# Substitutions in an antibody against a DUF2249 domain-containing protein

The starting design is an antibody Fv modelled against a DUF2249 domain-containing protein from Actinomycetes. All structures and binding outcomes here are computational estimates, and none has been measured.

Target: MKSQLPLNETPTQPHAGACGCHSQQAELPTLDARAIVPRLRHAAILGALESLTPGEAMGLIAPHNPVPLLQQIGDKYGDGVEVSYLSEDPWTLKFTRV

Starting design: VH: QVQLQESGPGLVKPSETLSLTCTVSGFSISGGAWHWVRQAPGKGLEWLGVIFPSGETKYNTPFTSRLTISVDTSKNQFSLKLSSVTAADTAVYYCARMSGTSLDHWGQGTLVTVSS VL: EIVLTQSPDFQSVTPKEKVTITCRASQSIEYVLHWYQQKPDQSPKLLIKHAKQLESGIPSRFSGSGSGTDFTLTINSLEAEDAATYYCQQSFNSLKTFGQGTKLEIK

Residues are numbered sequentially along each chain. Heavy-chain CDR-H2 lies along the target strand Tyr85–Ser87 and the acidic loop residues Glu88 and Asp89, with heavy-chain Ser54 hydrogen-bonded to the backbone of target Leu86. CDR-H3 meets target Val83 and Tyr85. Light-chain CDR-L1 covers the target helix at Val67, Pro68 and Gln71, while in CDR-L3, light-chain Lys96 forms a salt bridge with target Glu88. Each variant is built on and compared with the reference, the best design so far.

1. Does heavy-chain Ala33Trp + light-chain Glu30Tyr represent an improvement in predicted binding? Ala33, in CDR-H1, grazes target Tyr85, and Glu30, in CDR-L1, rests on target Val67 and Pro68. Result: No, a large regression, and the starting design remains the reference. No reliable pose emerges. Tryptophan may be too bulky for the alanine's place, but the two effects cannot be separated.

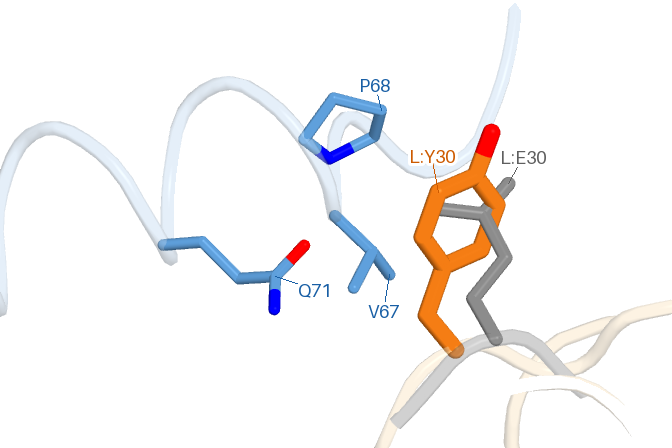
Light-chain Glu30Tyr, with the old side chain gray, the new one orange, and target Val67, Pro68 and Gln71 blue. Dashes in these pictures mark polar contacts in a single prediction; the text goes by what most predictions agree on, which may be fewer bonds.

2. Should we expect heavy-chain Phe52Leu + Thr101Leu to leave binding intact, or change it? Phe52, in CDR-H2, spans target Tyr85 through Glu88, and Thr101, in CDR-H3, sits against Tyr85. Result: Change it, much for the worse in the prediction, so neither is kept. The complex cannot be modelled with confidence. Losing a broad ring or a small polar side chain could each disturb the fit around Tyr85.

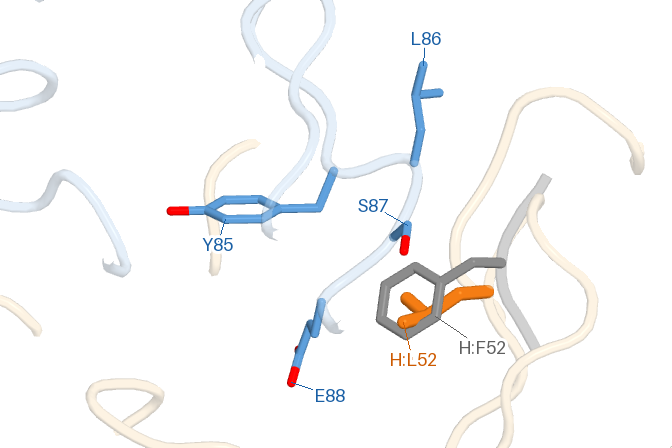
Heavy-chain Phe52Leu beside target Tyr85 through Glu88.

3. Is heavy-chain Glu56Arg + Thr101Leu a predicted improvement over the reference? Glu56, in CDR-H2, lies against target Ser87 through Asp89 and hydrogen-bonds to the backbone of Glu88 and Asp89, close to the latter's like charge. Thr101 touches target Tyr85. Result: No, it is a long step backward, and the reference stands. Arginine looks suited to an acidic loop, but without a dependable pose, contacts cannot explain the loss.

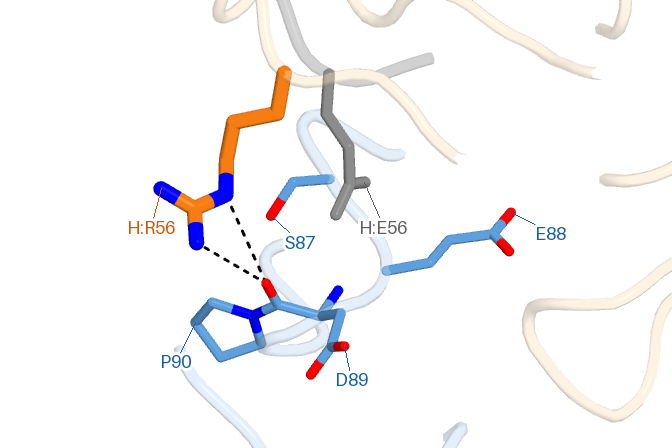
Heavy-chain Glu56Arg beside target Ser87 through Pro90.

4. Does computed binding rise after light-chain Glu30Tyr + Phe92Tyr? Glu30 touches target Val67 and Pro68. Phe92, in CDR-L3, also touches Val67, and its backbone hydrogen-bonds to target Asn65. Result: Yes, it rises, and this variant becomes the reference. Tyr30 rests on Val67, and Tyr92 keeps the phenylalanine's contacts. An aromatic ring may suit this nonpolar patch better than a carboxylate, though either substitution could supply the gain.

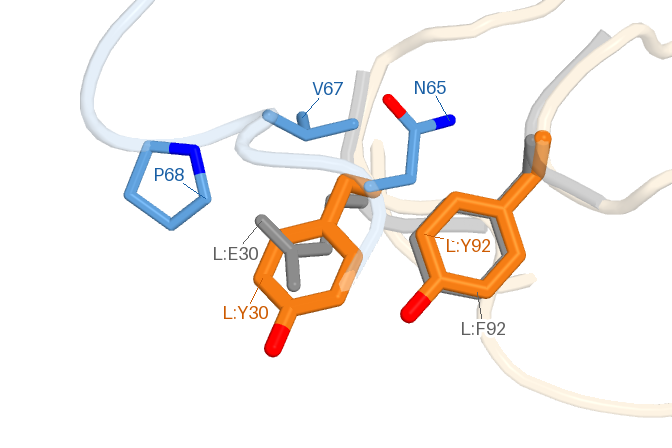
Light-chain Glu30Tyr + Phe92Tyr with target Asn65, Val67 and Pro68.

5. Does heavy-chain Phe52Leu + Glu56Gln improve modelled binding? Phe52 covers target Tyr85 through Glu88, and Glu56 bonds to the backbone of the target's acidic loop. Result: No, a regression, and both are dropped. Leu52 reaches only Ser87 and Glu88, while Gln56 keeps the bond to the Glu88 backbone but loses contact with Asp89. The thinner coverage probably outweighs any relief of charge repulsion.

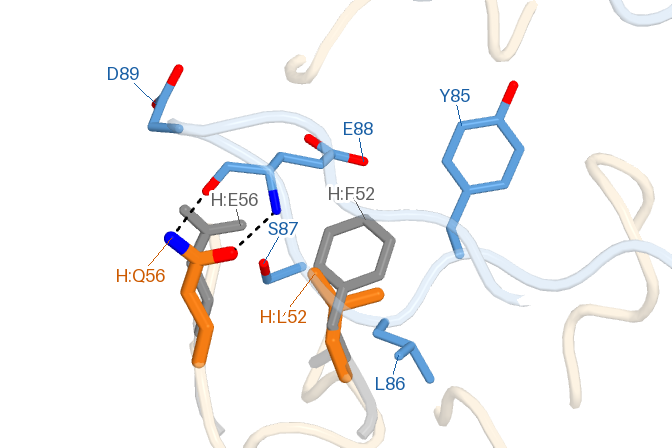
Heavy-chain Phe52Leu + Glu56Gln with target Tyr85 through Asp89.

6. Should we expect heavy-chain Gly100Arg + light-chain Ser94Ile to preserve binding, or change it? In the reference, Gly100 of CDR-H3 skims target Val83 and Tyr85, and Ser94 of CDR-L3 hydrogen-bonds to target Glu88. Result: Change it, with a large predicted loss, so the reference holds. Arg100 only brushes Val83. Ile94 meets target Glu88 and Trp91 without the hydrogen bond, and heavy-chain Lys58 gains a salt bridge to target Asp89. Losing serine's hydroxyl or glycine's flexibility may cost more than that bridge returns.

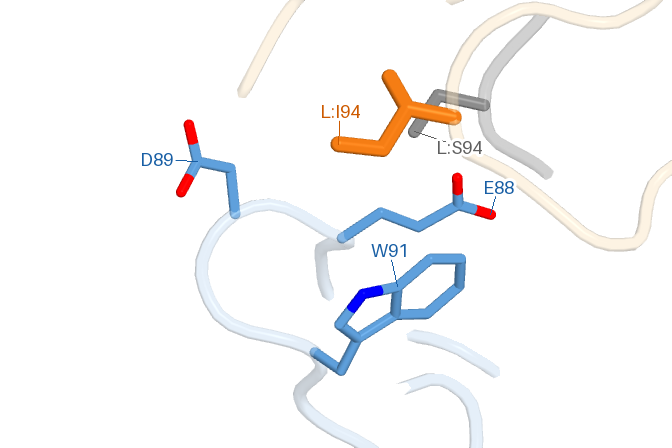
Light-chain Ser94Ile near target Glu88, Asp89 and Trp91.

7. Is heavy-chain Pro53Val + light-chain Ser94Tyr predicted to bind better than the reference? Pro53, in CDR-H2, sits on target Leu86, and Ser94 bonds to target Glu88. Result: No, it is a major step backward and is set aside. Its placement is too uncertain to read contacts. Proline may shape CDR-H2, or tyrosine may crowd the acidic loop.

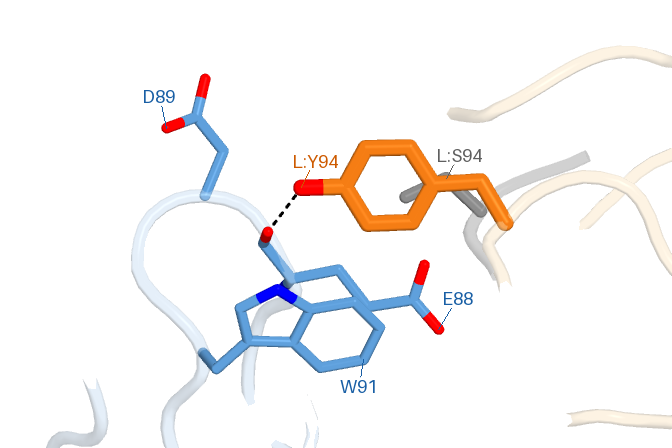
Light-chain Ser94Tyr near target Glu88, Asp89 and Trp91.

8. Does predicted binding rise after heavy-chain Phe52Leu + Pro53His? These neighbours both touch target Leu86, and Phe52 also covers Tyr85, Ser87 and Glu88. Result: No, it falls steeply, leaving the reference unchanged. There is no trustworthy pose, but replacing both residues plausibly removes the surface that matches the target strand.

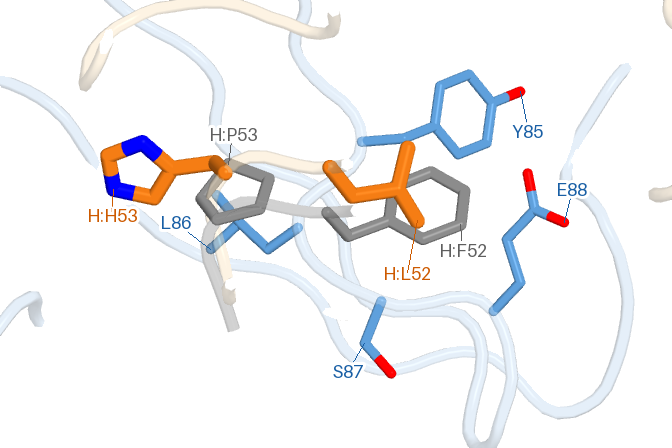
Heavy-chain Phe52Leu + Pro53His with target Tyr85 through Glu88.

9. Does heavy-chain Phe52Tyr + light-chain Tyr30Asp + light-chain Ser94Asp represent an improvement in computed binding? Phe52 lies along the target strand, Tyr30 touches target Val67, and Ser94 bonds to target Glu88. Result: No, a severe regression, and none is retained. Tyr52 keeps the ring's contacts and adds a hydrogen bond to Glu88. Asp30 still touches Val67, but Asp94 only grazes target Glu88 and Trp91. The new carboxylates are plausible culprits, one facing a nonpolar patch and the other an acidic loop.

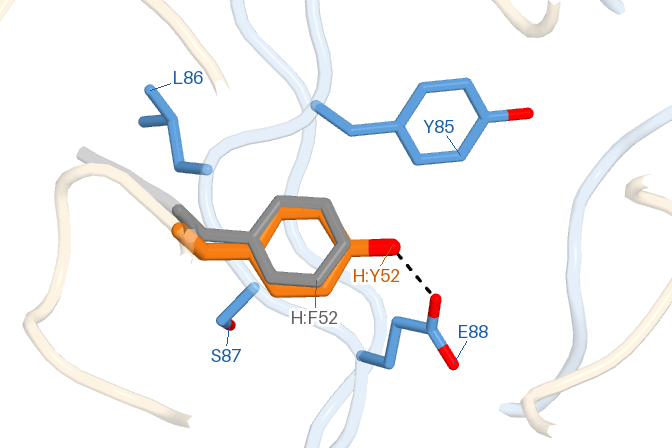
Heavy-chain Phe52Tyr beside target Tyr85 through Glu88.

10. Should we expect heavy-chain Glu56Gln + Lys58Asn to leave binding intact, or change it? Glu56 bonds to the target loop's backbone near the charge of Asp89, while Lys58, also in CDR-H2, lightly touches target Glu88 and Asp89. Result: Change it, for the better in the prediction, making this the reference. Gln56 keeps the backbone bonds and adds a hydrogen bond to target Ser87. Asn58 hydrogen-bonds to Glu88, which light-chain Ser94 ceases to do. Neutral amides probably help by bonding to the loop without repelling it.

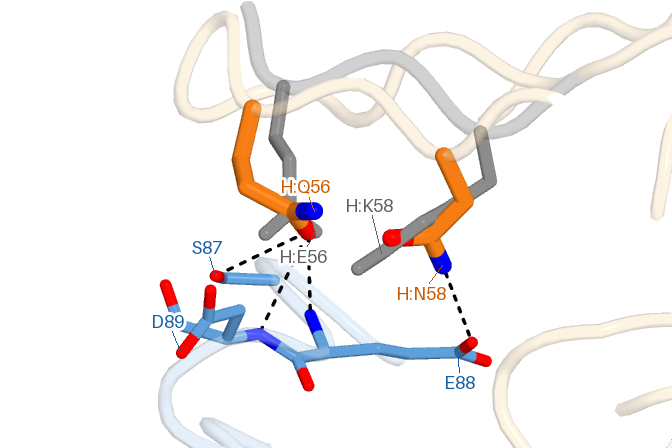
Heavy-chain Glu56Gln + Lys58Asn with target Ser87, Glu88 and Asp89.

11. Is heavy-chain Asn58Arg + heavy-chain Thr101Gln + light-chain Ser94Arg a predicted improvement over the reference? Asn58 bonds to target Glu88, Thr101 rests on target Tyr85, and Ser94 now only skims target Glu88 and Trp91. Result: No, it is about on par, so the reference stays. Arg58 forms a salt bridge with target Asp89, and Gln101 touches and hydrogen-bonds to Tyr85. Arg94 lies against Glu88 and Trp91 and bonds to the Glu88 backbone. These gains may be offset by losing the Asn58 bond and the packing of heavy-chain Gln56 against Glu88.

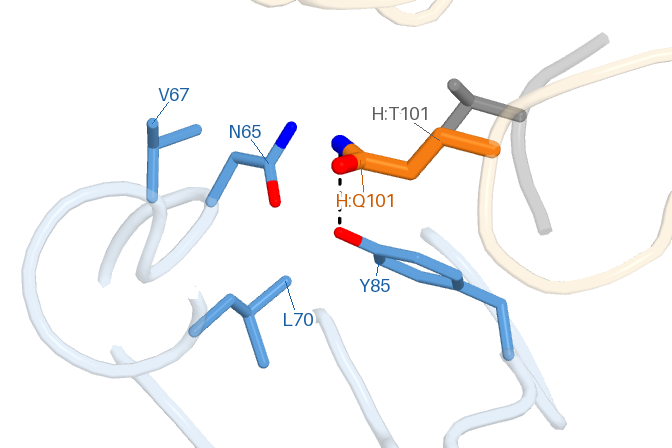
Heavy-chain Thr101Gln with target Asn65, Val67, Leu70 and Tyr85.

12. Does modelled binding rise after heavy-chain Thr101Leu + light-chain Asn93Gly? Thr101 contacts target Tyr85, and Asn93, in CDR-L3, brushes target Glu88 and Trp91. Result: No, it falls sharply, and both are discarded. The new residues make much the same contacts as the old. Heavy-chain Gln56 now touches target Ser87 without a hydrogen bond, and light-chain Tyr92 settles against target Asn65. These small shifts do not readily explain so large a loss.

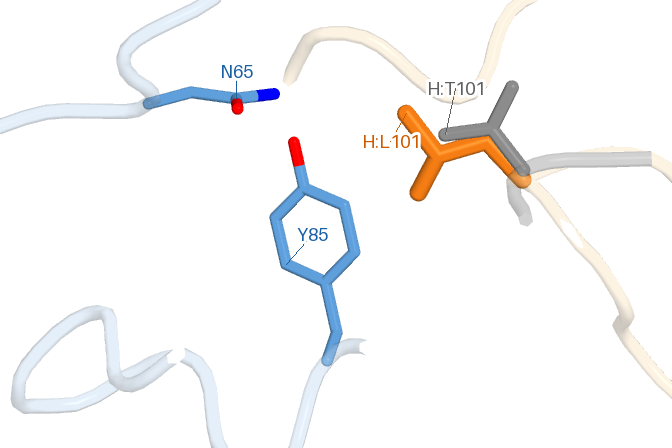
Heavy-chain Thr101Leu near target Asn65 and Tyr85.

13. Does heavy-chain Pro53Ile + Thr101Leu improve predicted binding? Pro53 rests on target Leu86, and Thr101 on target Tyr85. Result: No, a large regression, and the reference is retained. Leu101 still meets Tyr85, but Ile53 leaves Leu86 and just reaches target Pro11. Heavy-chain Ser54 loses its hydrogen bonds to Leu86, as does heavy-chain Gln56 to target Ser87. This suggests that proline helps align CDR-H2 with the strand, although Leu101 may share the blame.

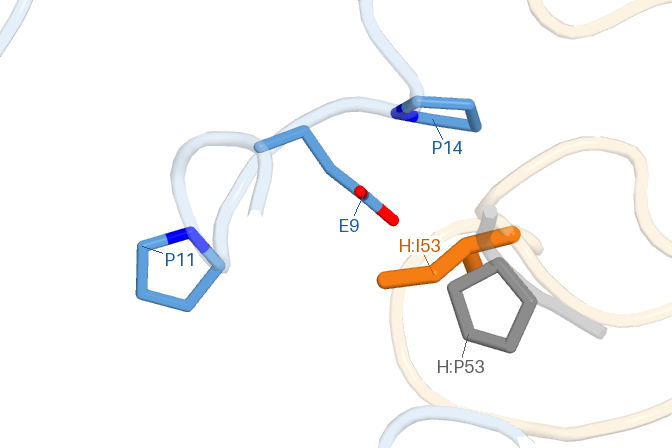
Heavy-chain Pro53Ile with target Glu9, Pro11 and Pro14, the old binder laid onto the new pose.

14. Should we expect heavy-chain Phe52Ile + Pro53Val to preserve binding, or change it? Together, the old residues cover target Tyr85 through Glu88. Result: Change it, greatly for the worse as computed, so neither goes forward. No convincing pose is found. Branched aliphatic side chains remain hydrophobic but may fail to reproduce the shape of the two rings.

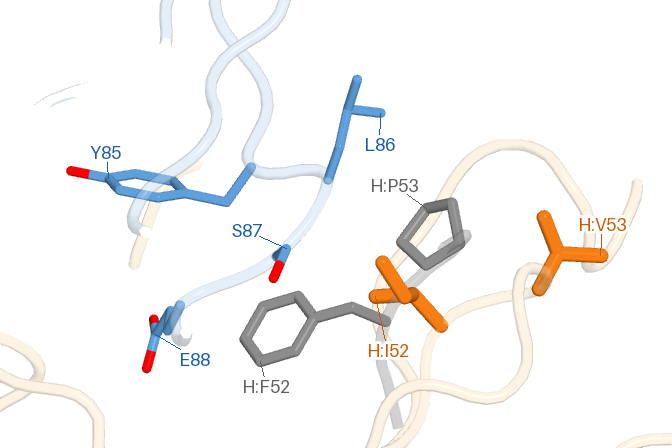
Heavy-chain Phe52Ile + Pro53Val with target Tyr85 through Glu88, the variant laid onto the earlier design's pose.

15. Is heavy-chain Ser99Lys + light-chain Asn93Asp + light-chain Ser94Lys predicted to improve on the reference? Ser99, in CDR-H3, has no consistent target contact, while Asn93 and Ser94 graze target Glu88 and Trp91. Result: Yes, an improvement, and it becomes the reference. Lys94 lies against Glu88 and Trp91, hydrogen-bonds to the Glu88 backbone and forms a salt bridge with target Asp89. Lys99 and Asp93 gain no contacts. The long, positive Lys94 is therefore the likeliest contributor, though it is not tested alone.

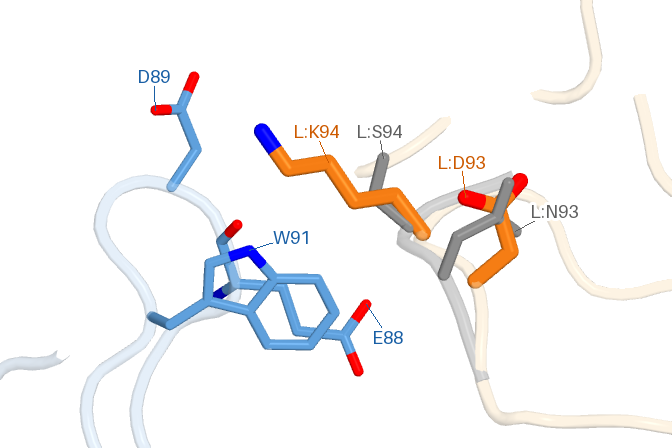
Light-chain Asn93Asp + Ser94Lys with target Glu88, Asp89 and Trp91.

Variant 15 is the best design overall, with a confidently modelled interface and far better predicted binding than the start. It carries heavy-chain Glu56Gln + Lys58Asn + Ser99Lys and light-chain Glu30Tyr + Phe92Tyr + Asn93Asp + Ser94Lys.

Final design: VH: QVQLQESGPGLVKPSETLSLTCTVSGFSISGGAWHWVRQAPGKGLEWLGVIFPSGQTNYNTPFTSRLTISVDTSKNQFSLKLSSVTAADTAVYYCARMKGTSLDHWGQGTLVTVSS VL: EIVLTQSPDFQSVTPKEKVTITCRASQSIYYVLHWYQQKPDQSPKLLIKHAKQLESGIPSRFSGSGSGTDFTLTINSLEAEDAATYYCQQSYDKLKTFGQGTKLEIK

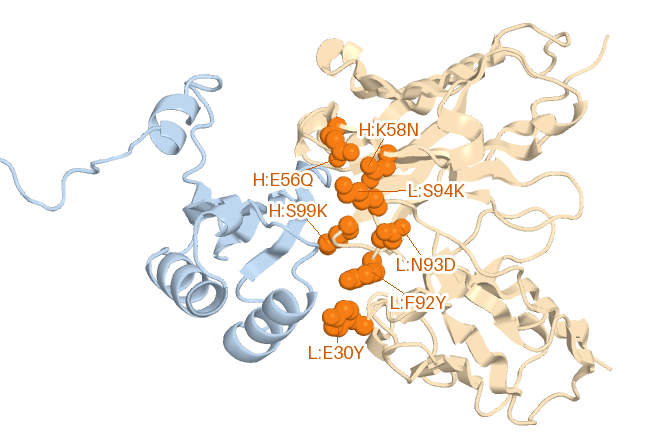
The whole final complex, with the target pale blue, the binder pale orange, and side chains that differ from the start as orange spheres.

What does this target want from a binder? Every variant combines substitutions, so preferences at single positions are inferences. Along the target strand, the predictions favor keeping heavy-chain Phe52 and Pro53 for shape, Ser54 for hydrogen bonds to the backbone, and a polar residue such as Thr101 against target Tyr85. At target Glu88 and Asp89, they favor neutral amides at heavy-chain 56 and 58, with lysines at light-chain 94 and 96. Around target Val67, they favor the largely aromatic cover of light-chain Tyr30, Tyr31, Val32 and Tyr92.

The predictions argue against replacing heavy-chain Phe52 or Pro53, against leucine at heavy-chain 101, and against hydrophobic, aromatic or acidic residues at light-chain 94. On thinner evidence, they also disfavor bulk at heavy-chain 33 and 100 and an acid at light-chain 30.